Side-chain edits in a minibinder designed against a Pseudomonadota histidine kinase

Target sequence: MIFVTDATGQCVYVSSEWTSLTGQPVNEALAWGWLDRVHPEDRQTVSETICAAVKTAAEFCVRYRLLRADDSPRWIGAGGVPSFGMEEGCFIGYLGSITELAEGATDTIAAYGNVGRFVPPEPHPSTMPGDHLDLIADHLILAHSMIEGDGARAALPHVKLALLEIGIALAARTREAVRPLN

Starting binder sequence: NERRERNRRIISLFVEFLEENDDFDRSPSEVYADLAEFVRAKGGSRSDLLEAFFLWLQLRRYLRRRQ

In silico complex, binder last:
């Protein structure tokens, strides 16, 4: 199931499956209401992880127990990526998902969270973007293609300029980008 | 301020769309067409459309990463 937050980290959307799993109506889950269905022992870890992530607009992931409609606990993994506006680059909020964890795969005694970039062991360069700017470039390329098809062609020079600036930033971030630093 | 209000408006528009259109297996072209009509009906600009579609694409890419 998916969720969306605003720039303060407050929930503004969650999938209808939330109600099916927890018994809580979606409208009651908004803002911080969904914490009512988080196991009491896990609430502080979850809220602290999200608040820490919001401060730096950083990706996060958490593992914690949700209370099902019958109050039985279920281990879930949740994660969110920060979203930034295309025109201003300002932090808009989080886009994320919640996945139930397999029974017996959760020998975790307590909830935990991580903030910051996930670095998988030995990522395959052809299959995974290693930088958020790569993801942004992919989105802009797709947007450019759609603008060509839908007739908003006056925007195309601006999208191209944005892609050029992202390309420059990517070059500066690569291991081959050398700067004289102290 | 105006930037915060604009960002809230974009998120609100995107969330309203998701309430009826949260199938991320749909083709981006089909979603774009529905989103364009939705944004037009709400009196939104072309910029609002691109921002909302950008959010949808980001969420779709994230969901695929987590598979």
């Amino acid at each position: 199931m998916i969720f969306v937050t605003d720039a303060t980290g407050q929930c503004v959307y969650v999938s209808s499956e939330w109600t099916s799993l927890t018994g809580q109506p979606v409208n009651e889950a908004l803002a911080w209401g969904w914490l009512d269905r988080v196991h009491p022992e896990d609430r502080q870890t979850v809220s602290e992880t999200i608040c820490a992530a919001v401060k730096t607009a950083a990706e996060f992931c958490v593992r914690y127990r949700l209370l099902r409609a019958d109050d039985s606990p279920r281990w879930i993994g949740a994660g969110g990526v920060p979203s930034f506006g295309m025109e201003e680059g300002c932090f808009i909020g989080y886009l994320g998902s919640i996945t139930e964890l397999a029974e017996g795969a959760t020998d975790t005694i307590a909830a935990y969270g991580n903030v910051g970039r996930f670095v998988p062991p030995e990522p395959h360069p052809s299959t995974m973007p290693g930088d958020h700017l790569d993801l942004i470039a992919d989105h802009l390329i797709l947007a450019h293609s759609m603008i060509e098809g839908d007739g908003a062609r006056a925007a195309l020079p601006h999208v191209k300029l944005a892609l050029l600036e992202i390309g420059i930033a990517l070059a500066a971030r690569t291991r081959e980008a050398v700067r004289p630093l102290n | 301020n105006e930037r915060r209000e604009r960002n809230r408006r974009i998120i609100s528009l995107f969330v309203e769309f998701l309430e009826e259109n949260d199938d991320f297996d749909r083709s981006p072209s089909e979603v774009y067409a529905d989103l364009a009509e939705f944004v037009r009906a709400k009196g939104g600009s072309r910029s609002d459309l691109l921002e909302a579609f950008f959010l949808w694409l980001q969420l779709r890419r994230y969901l695929r990463r987590r598979q």

The site lay mainly on the target's strands and adjoining loops. The first helix of the 67-residue binder met target Ile2, Val4, Val12, Tyr13 and Ile92, while its third helix ran from the loop bearing Met86 and Glu87 to the strands around Gly79 and Gly96. No binder described here was made or assayed; all structures and binding effects were computed. Each mutant was compared with its parent, the best design up to that point. Throughout, edited residues are the binder's and their contact partners are the target's.

The first mutant changed serine 47, glutamate 51 and arginine 61 to aspartate. Ser47 had hydrogen-bonded to Glu87, Glu51 to the backbone of Met86 and Glu87, and Arg61 had rested against Asp138. Put simply, these edits were predicted to make the binder stick less tightly. Asp47 had no lasting partner, Asp51 held only Met86, and Asp61 moved to Ile141. Added negative charge probably suited neither acidic neighbourhood.

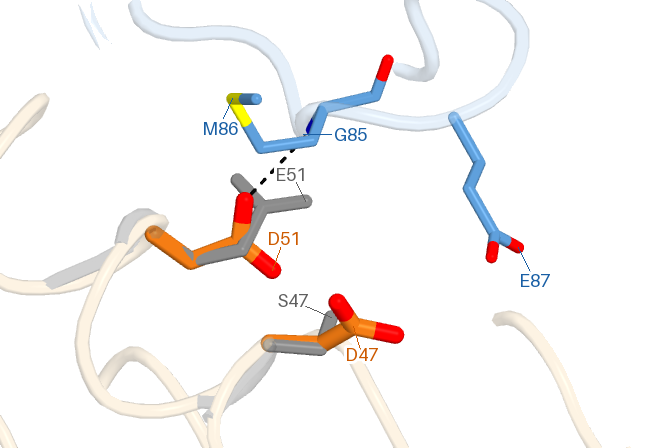
Glutamate 51 and serine 47 to aspartate near target Gly85, Met86 and Glu87, with old side chains gray, new ones orange and target residues blue. In every panel, a dashed line is a polar contact in that particular model; only those that persist from model to model count as bonds in the text.

The next combined leucine 18 to arginine, tyrosine 32 to arginine and arginine 46 to histidine. Only Leu18 had made steady contacts, with Ile2 and Tyr13. The expected effect on affinity was strongly detrimental. No reliable complex emerged, perhaps because a charge had entered a hydrophobic patch.

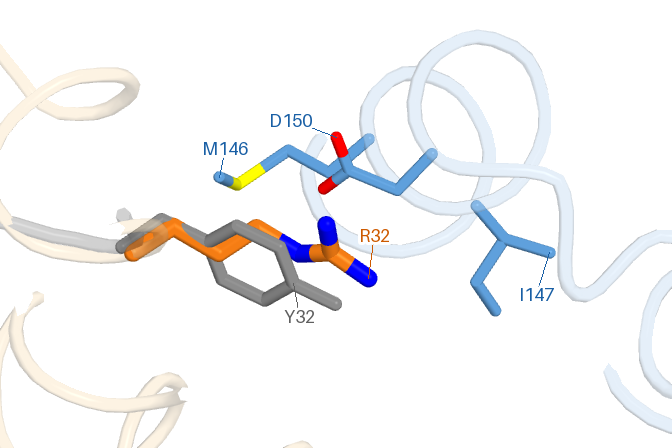
Tyrosine 32 to arginine, superposed on the parent's pose near target Met146, Ile147 and Asp150.

Aspartate 22 to alanine was paired with leucine 57 to phenylalanine. Asp22 had hydrogen-bonded to Tyr13, whereas Leu57 had no regular partner. This variant was predicted to lose affinity. Ala22 only grazed Tyr13, Phe57 gained nothing, and several bonds to target Glu87 disappeared. Polar contacts thus seemed to have been given up without compensation.

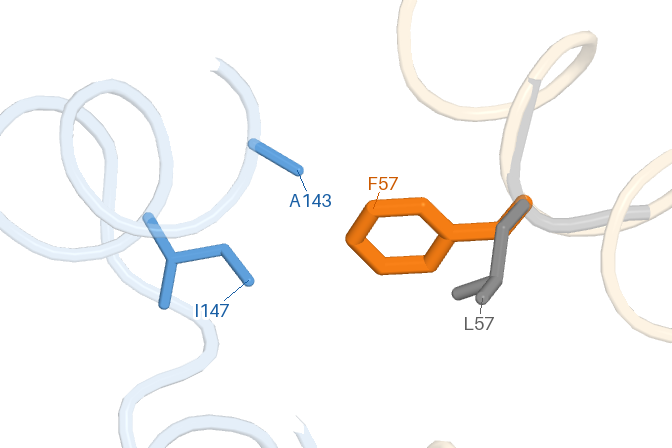
Leucine 57 to phenylalanine near target Ala143 and Ile147.

Another mutant carried tyrosine 32 to tryptophan, serine 47 to phenylalanine and tyrosine 62 to serine. Tyr32 had been free and Ser47 bonded to Glu87; Tyr62 had covered Gly79, Gly80, Val81 and Gly96, hydrogen-bonding to the Gly79 and Gly80 backbone. Per the model, binding moved sharply downward. Trp32 reached Gly167, Ile168 and Ala171, but Phe47 found no partner and Ser62 kept only Val81. Glycines leave exposed backbone that a flat ring can cover, and serine was probably too short.

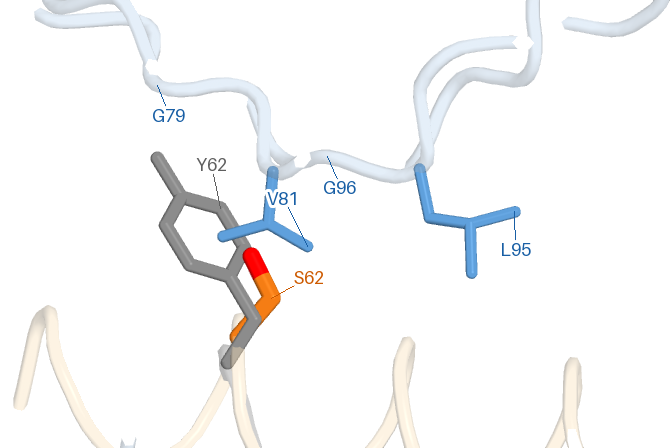
Tyrosine 62 to serine beside target Gly79, Val81, Leu95 and Gly96.

Arginine 3 to threonine came with tyrosine 62 to leucine. Arg3 had lain against Glu88 and Cys90, and Tyr62 on the glycine-rich patch. In short, the pair was predicted to loosen binding greatly. Thr3 kept its neighbours and bonded to Glu88, while Leu62 touched Val81, Leu95, Gly96 and Phe118 but made no backbone hydrogen bonds. Hydrophobic bulk apparently could not replace tyrosine's ring and hydroxyl.

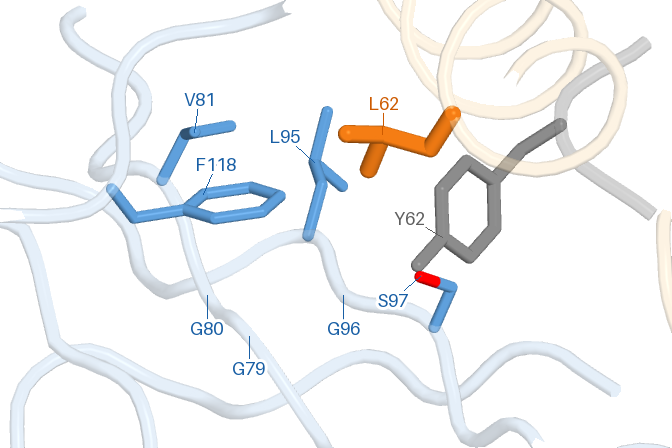
Tyrosine 62 to leucine among target Gly79, Gly80, Val81, Leu95, Gly96 and Phe118.

Arginine 6 to methionine, phenylalanine 54 to proline and leucine 59 to arginine followed. The original residues had respectively formed a salt bridge with Glu87, touched Met86, and nestled against Ile2, Leu95 and Gly96. The computed effect on affinity was severely detrimental. The binder could not be placed with confidence; a mid-helix proline or a charge in a nonpolar contact could each have been responsible.

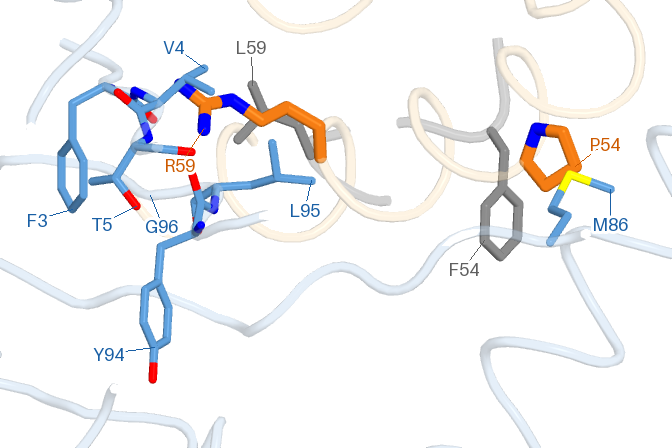
Phenylalanine 54 to proline and leucine 59 to arginine, superposed on the parent's pose near target Met86, Leu95 and Gly96.

Leucine 50 to lysine accompanied glutamate 51 to valine. Leu50 had brushed Met86, and Glu51 had bonded to that loop's backbone. The variant was expected to lose much of its affinity. It gave no dependable pose. Valine cannot make side-chain hydrogen bonds and favors helices poorly, though the lysine may also have contributed.

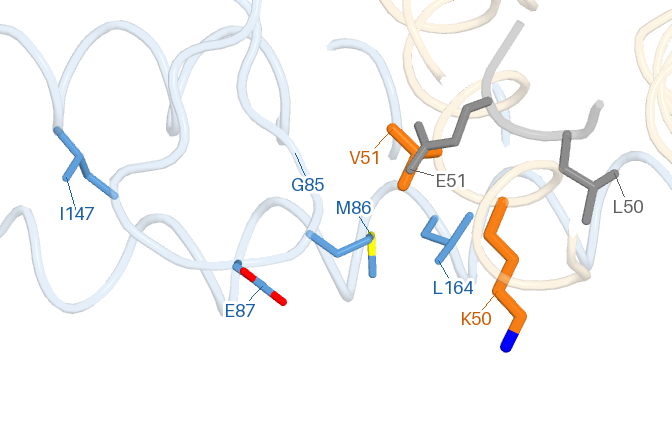
Leucine 50 to lysine and glutamate 51 to valine near target Gly85, Met86, Glu87 and Leu164.

Leucine 59 to threonine was tested with arginine 61 to isoleucine. Leu59 had contacted Ile2, Leu95 and Gly96, and Arg61 had contacted Asp138. Modelled binding fell far below the parent's. Ile61 touched Asp138 and Ile141, but Thr59 scarcely reached Leu95, suggesting that this position needed a longer nonpolar side chain.

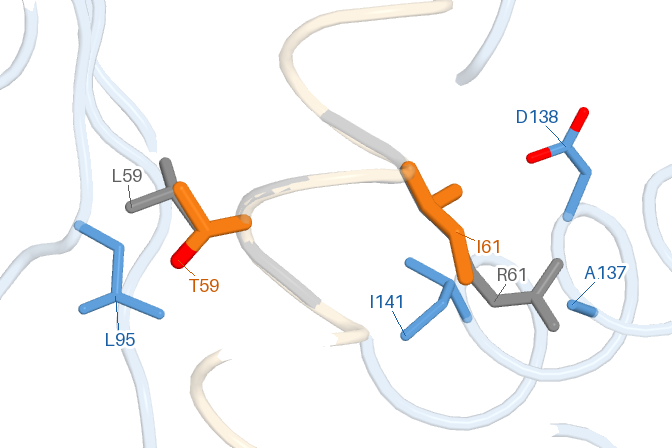
Leucine 59 to threonine and arginine 61 to isoleucine near target Leu95, Asp138 and Ile141.

The next edits were isoleucine 11 to phenylalanine, tyrosine 32 to histidine and glutamine 58 to serine. Ile11 had leaned on Ile92, Tyr32 had been free, and Gln58 had hydrogen-bonded to Ser83. Simply stated, the binder was predicted to stick far less tightly. No credible pose remained to explain this, although crowding at position 11 or lost reach at 58 was plausible.

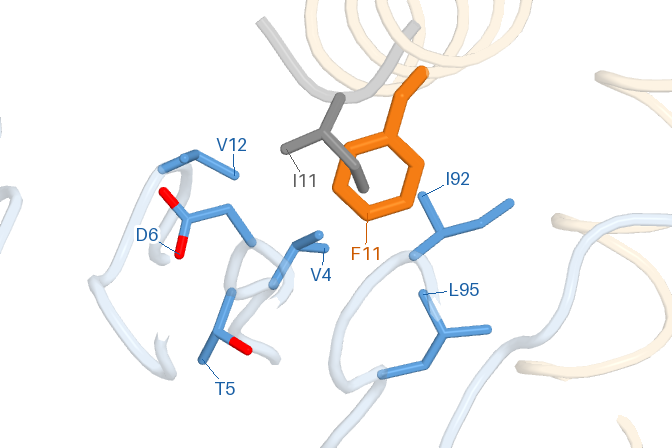
Isoleucine 11 to phenylalanine among target Val4, Asp6, Val12 and Ile92.

Phenylalanine 54 to threonine was combined with leucine 55 to methionine. Phe54 had rested on Met86, while Leu55 had only skimmed Ser83 and Leu95. The predicted effect on affinity was beneficial, and this mutant became the parent. Thr54 retained Met86, Met55 settled on Leu95, and binder Ile11 gained target Asp6. A smaller residue beside a flexible one may have let the helix seat better, but neither edit was tested alone.

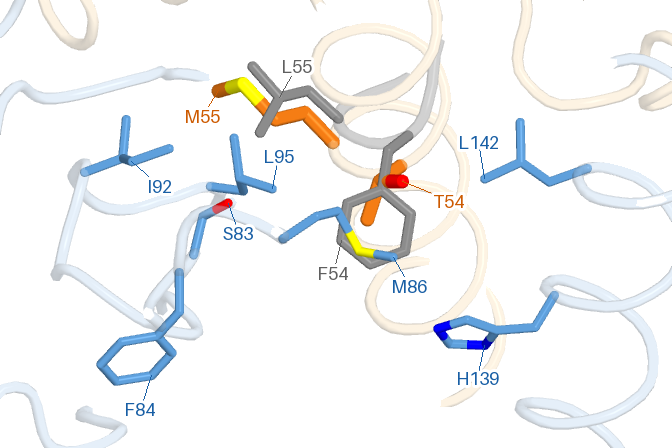
Phenylalanine 54 to threonine and leucine 55 to methionine near target Ser83, Met86 and Leu95.

This parent received phenylalanine 53 to tryptophan, tyrosine 62 to glutamine and leucine 63 to histidine. Phe53 had touched Ile141, Tyr62 the glycine-rich patch, and Leu63 Ile2. The variant lost affinity in the prediction. The pose shifted, with Trp53 engaging Leu163 and Gly167 and His63 staying on Ile2. Gln62 kept the Gly79 bond and Gly96 but released Gly80 and Val81, again pointing to the missing ring.

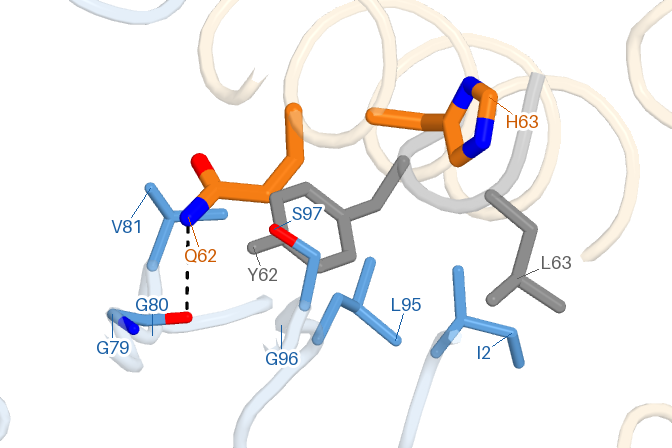
Tyrosine 62 to glutamine and leucine 63 to histidine near target Ile2, Gly79, Gly80, Val81 and Gly96.

Phenylalanine 14 to leucine, leucine 18 to alanine and arginine 46 to glutamine came next. In the parent, Phe14 had touched Val4, Leu18 had touched Ile2 and Tyr13, and Arg46 had paired with Asp150. According to the model, binding dropped steeply. The binder shifted, Leu14 just grazed Leu95, and Ala18 and Gln46 had no stable contacts. Shrinking the first helix's hydrophobic face was a likely contributor.

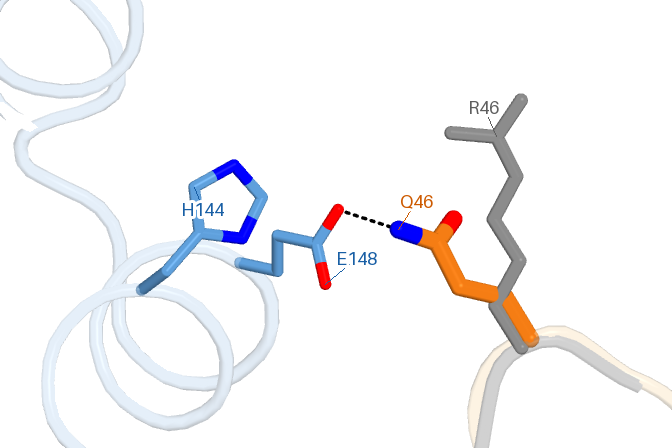
Arginine 46 to glutamine near target His144 and Glu148.

Leucine 18 to glutamate was joined by serine 47 to histidine, replacing residues that had respectively covered Ile2 and Tyr13 and bonded to Glu87. In plain terms, the edits were expected to weaken binding greatly. No trustworthy complex was obtained. As with arginine, a charge at position 18 was probably ill suited to its nonpolar surroundings.

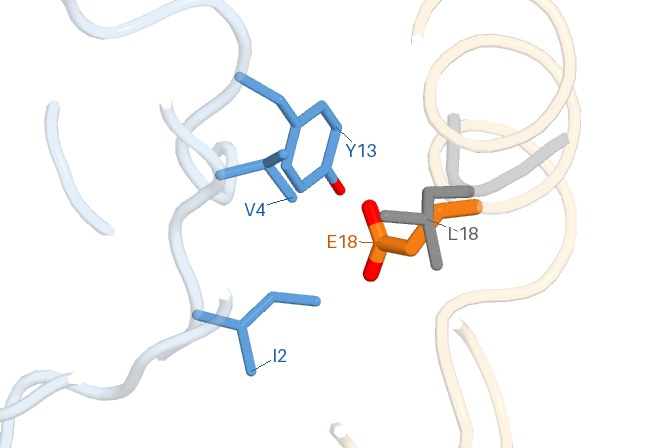
Leucine 18 to glutamate, superposed on the parent's pose beside target Ile2, Val4 and Tyr13.

Another mutant bore leucine 50 to phenylalanine and methionine 55 to isoleucine. Leu50 had been at the edge of Met86, and Met55 against Leu95. The modelled effect on affinity was strongly detrimental. Phe50 lay on Met86 and Ile55 on Leu95, while the binder's first helix lost some contacts and gained another. These modest changes did not explain so large a drop.

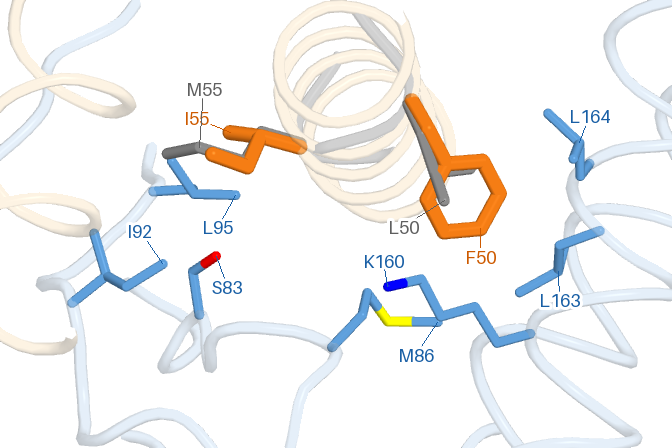
Leucine 50 to phenylalanine and methionine 55 to isoleucine near target Met86, Leu95 and Lys160.

Asparagine 7 to glutamine was paired with tyrosine 62 to glycine. Asn7 had lightly touched Cys90, Phe91 and Ile92, and Tyr62 had covered the glycine-rich patch. This variant was computed to lose affinity heavily. Gln7 behaved like Asn7, whereas Gly62 merely brushed Ser97 and the pose moved. Removal of the tyrosine was the likelier cause.

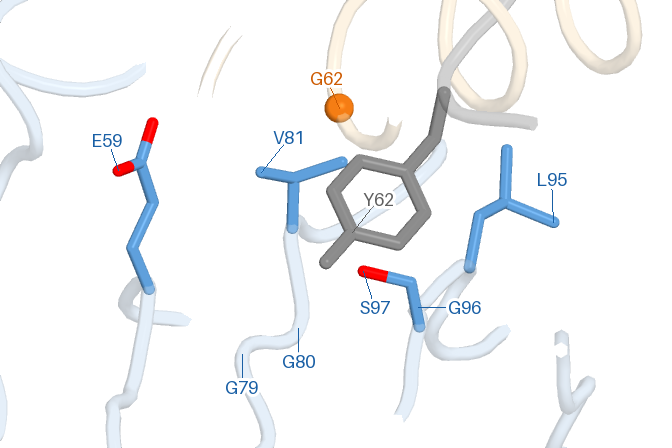
Tyrosine 62 to glycine over target Gly79, Gly80, Val81 and Gly96.

Aspartate 22 to glutamate came with methionine 55 to leucine, a reversion. In this parent Asp22 had only just reached Tyr13, and Met55 had rested on Leu95. Per the model, binding moved neither up nor down appreciably, and the parent was retained. Glu22 bonded to Tyr13 and Ser15, though near the like-charged Glu17; Leu55 loosened from Leu95, and binder Gln58 lost its bond to Ser83. Gains and losses may have cancelled.

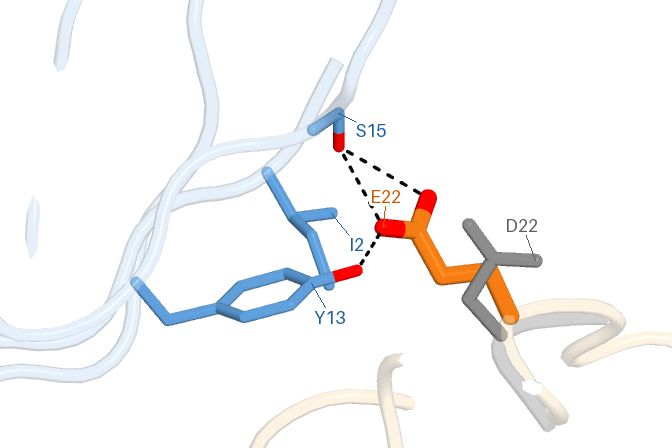
Aspartate 22 to glutamate beside target Ile2, Tyr13 and Ser15.

Isoleucine 11 to leucine, tyrosine 32 to phenylalanine and phenylalanine 53 to tryptophan were then combined. Ile11 had contacted Asp6, Val12 and Ile92, Tyr32 had skimmed Leu142 and Ser145, and Phe53 had touched Ile141. Put simply, the binder was predicted to stick more tightly, and all three edits were carried forward. In a shifted pose, Leu11 kept the same partners, Phe32 met Leu164, Gly167 and Ile168, and Trp53 lay on Leu163 and Gly167, bonding to the Leu163 backbone. Tryptophans at 32 and 53 had reached this target helix earlier, in mutants lacking Tyr62, so the added surface perhaps helped only with that anchor intact.

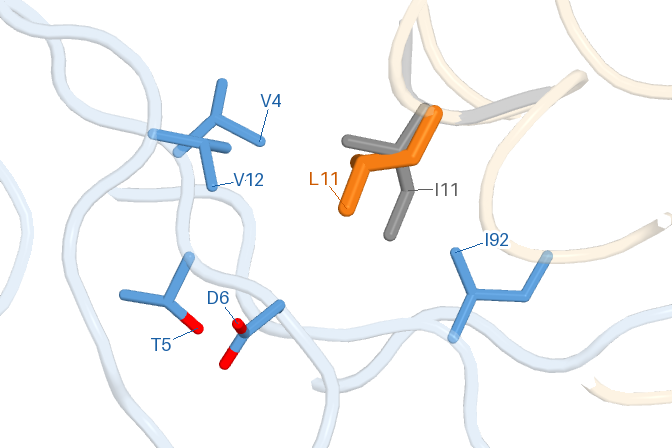
Isoleucine 11 to leucine among target Val4, Asp6, Val12 and Ile92.

The new parent received glutamate 51 to glutamine, tryptophan 53 to tyrosine and glutamine 58 to tyrosine. Glu51 had bonded to the Met86 backbone and paired with Lys160, Trp53 had held Leu163 and Gly167, and Gln58 had bonded to Ser83. The expected effect on affinity was severely detrimental. Gln51 kept backbone bonds but lost the salt bridge, and Tyr53 hardly touched the target helix. Tyr58 gave up Ser83 for new bonds to His144, Ser145 and Glu148, which apparently did not compensate.

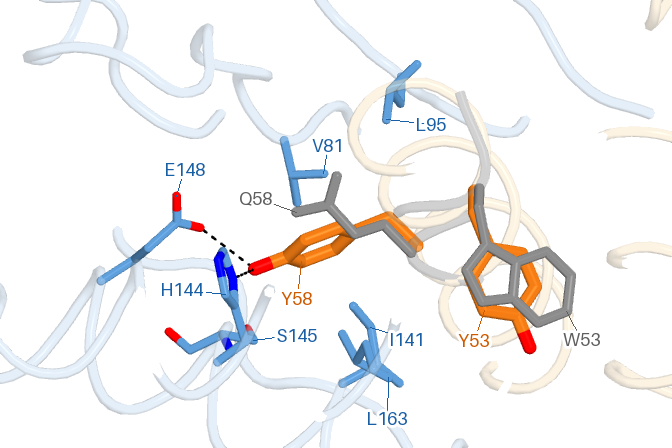
Tryptophan 53 and glutamine 58 to tyrosine near target Ile141, His144, Ser145, Glu148 and Leu163.

The best design overall carried Leu11, Phe32, Trp53, Thr54 and Met55. Its interface was modelled with confidence, and it was predicted to bind far better than the starting binder.

Final binder sequence: NERRERNRRILSLFVEFLEENDDFDRSPSEVFADLAEFVRAKGGSRSDLLEAWTMWLQLRRYLRRRQ

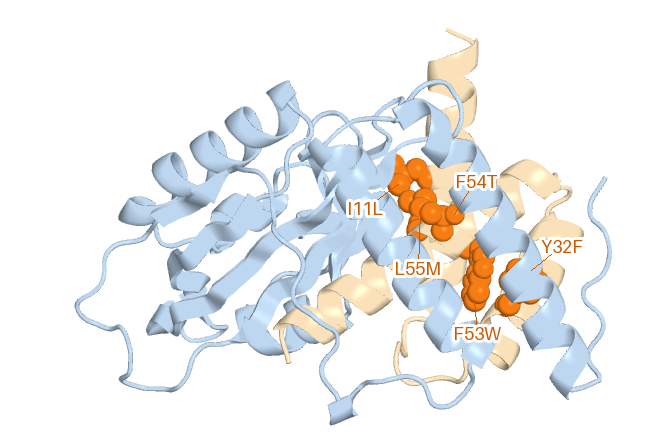
The final complex, with the target pale blue, the binder pale orange and side chains differing from the start as orange spheres.

Because edits always came in groups, preferences at single positions remained inferences. The predictions favored tyrosine at binder position 62, covering the target's glycine-rich strands and bonding to their backbone, and leucines at 18 and 59 against target Ile2, Tyr13 and Leu95. Every mutant that replaced one of these fared worse. They also favored an aliphatic residue at 11, threonine at 54 with methionine at 55, and Phe32 with Trp53 against the target helix spanning Leu163 to Ile168.

Among polar contacts, the favored design had binder Glu51 at the Met86 backbone and Lys160, Gln58 at Ser83, and arginines 6, 46, 60, 61 and 65 opposite target Glu87, Glu165, Asp134, Asp138 and Glu59. The predictions argued against charged or short residues at 18 and 59, added acids near target Glu87 and Asp138, proline within the third helix, and trading Tyr62 for contacts elsewhere.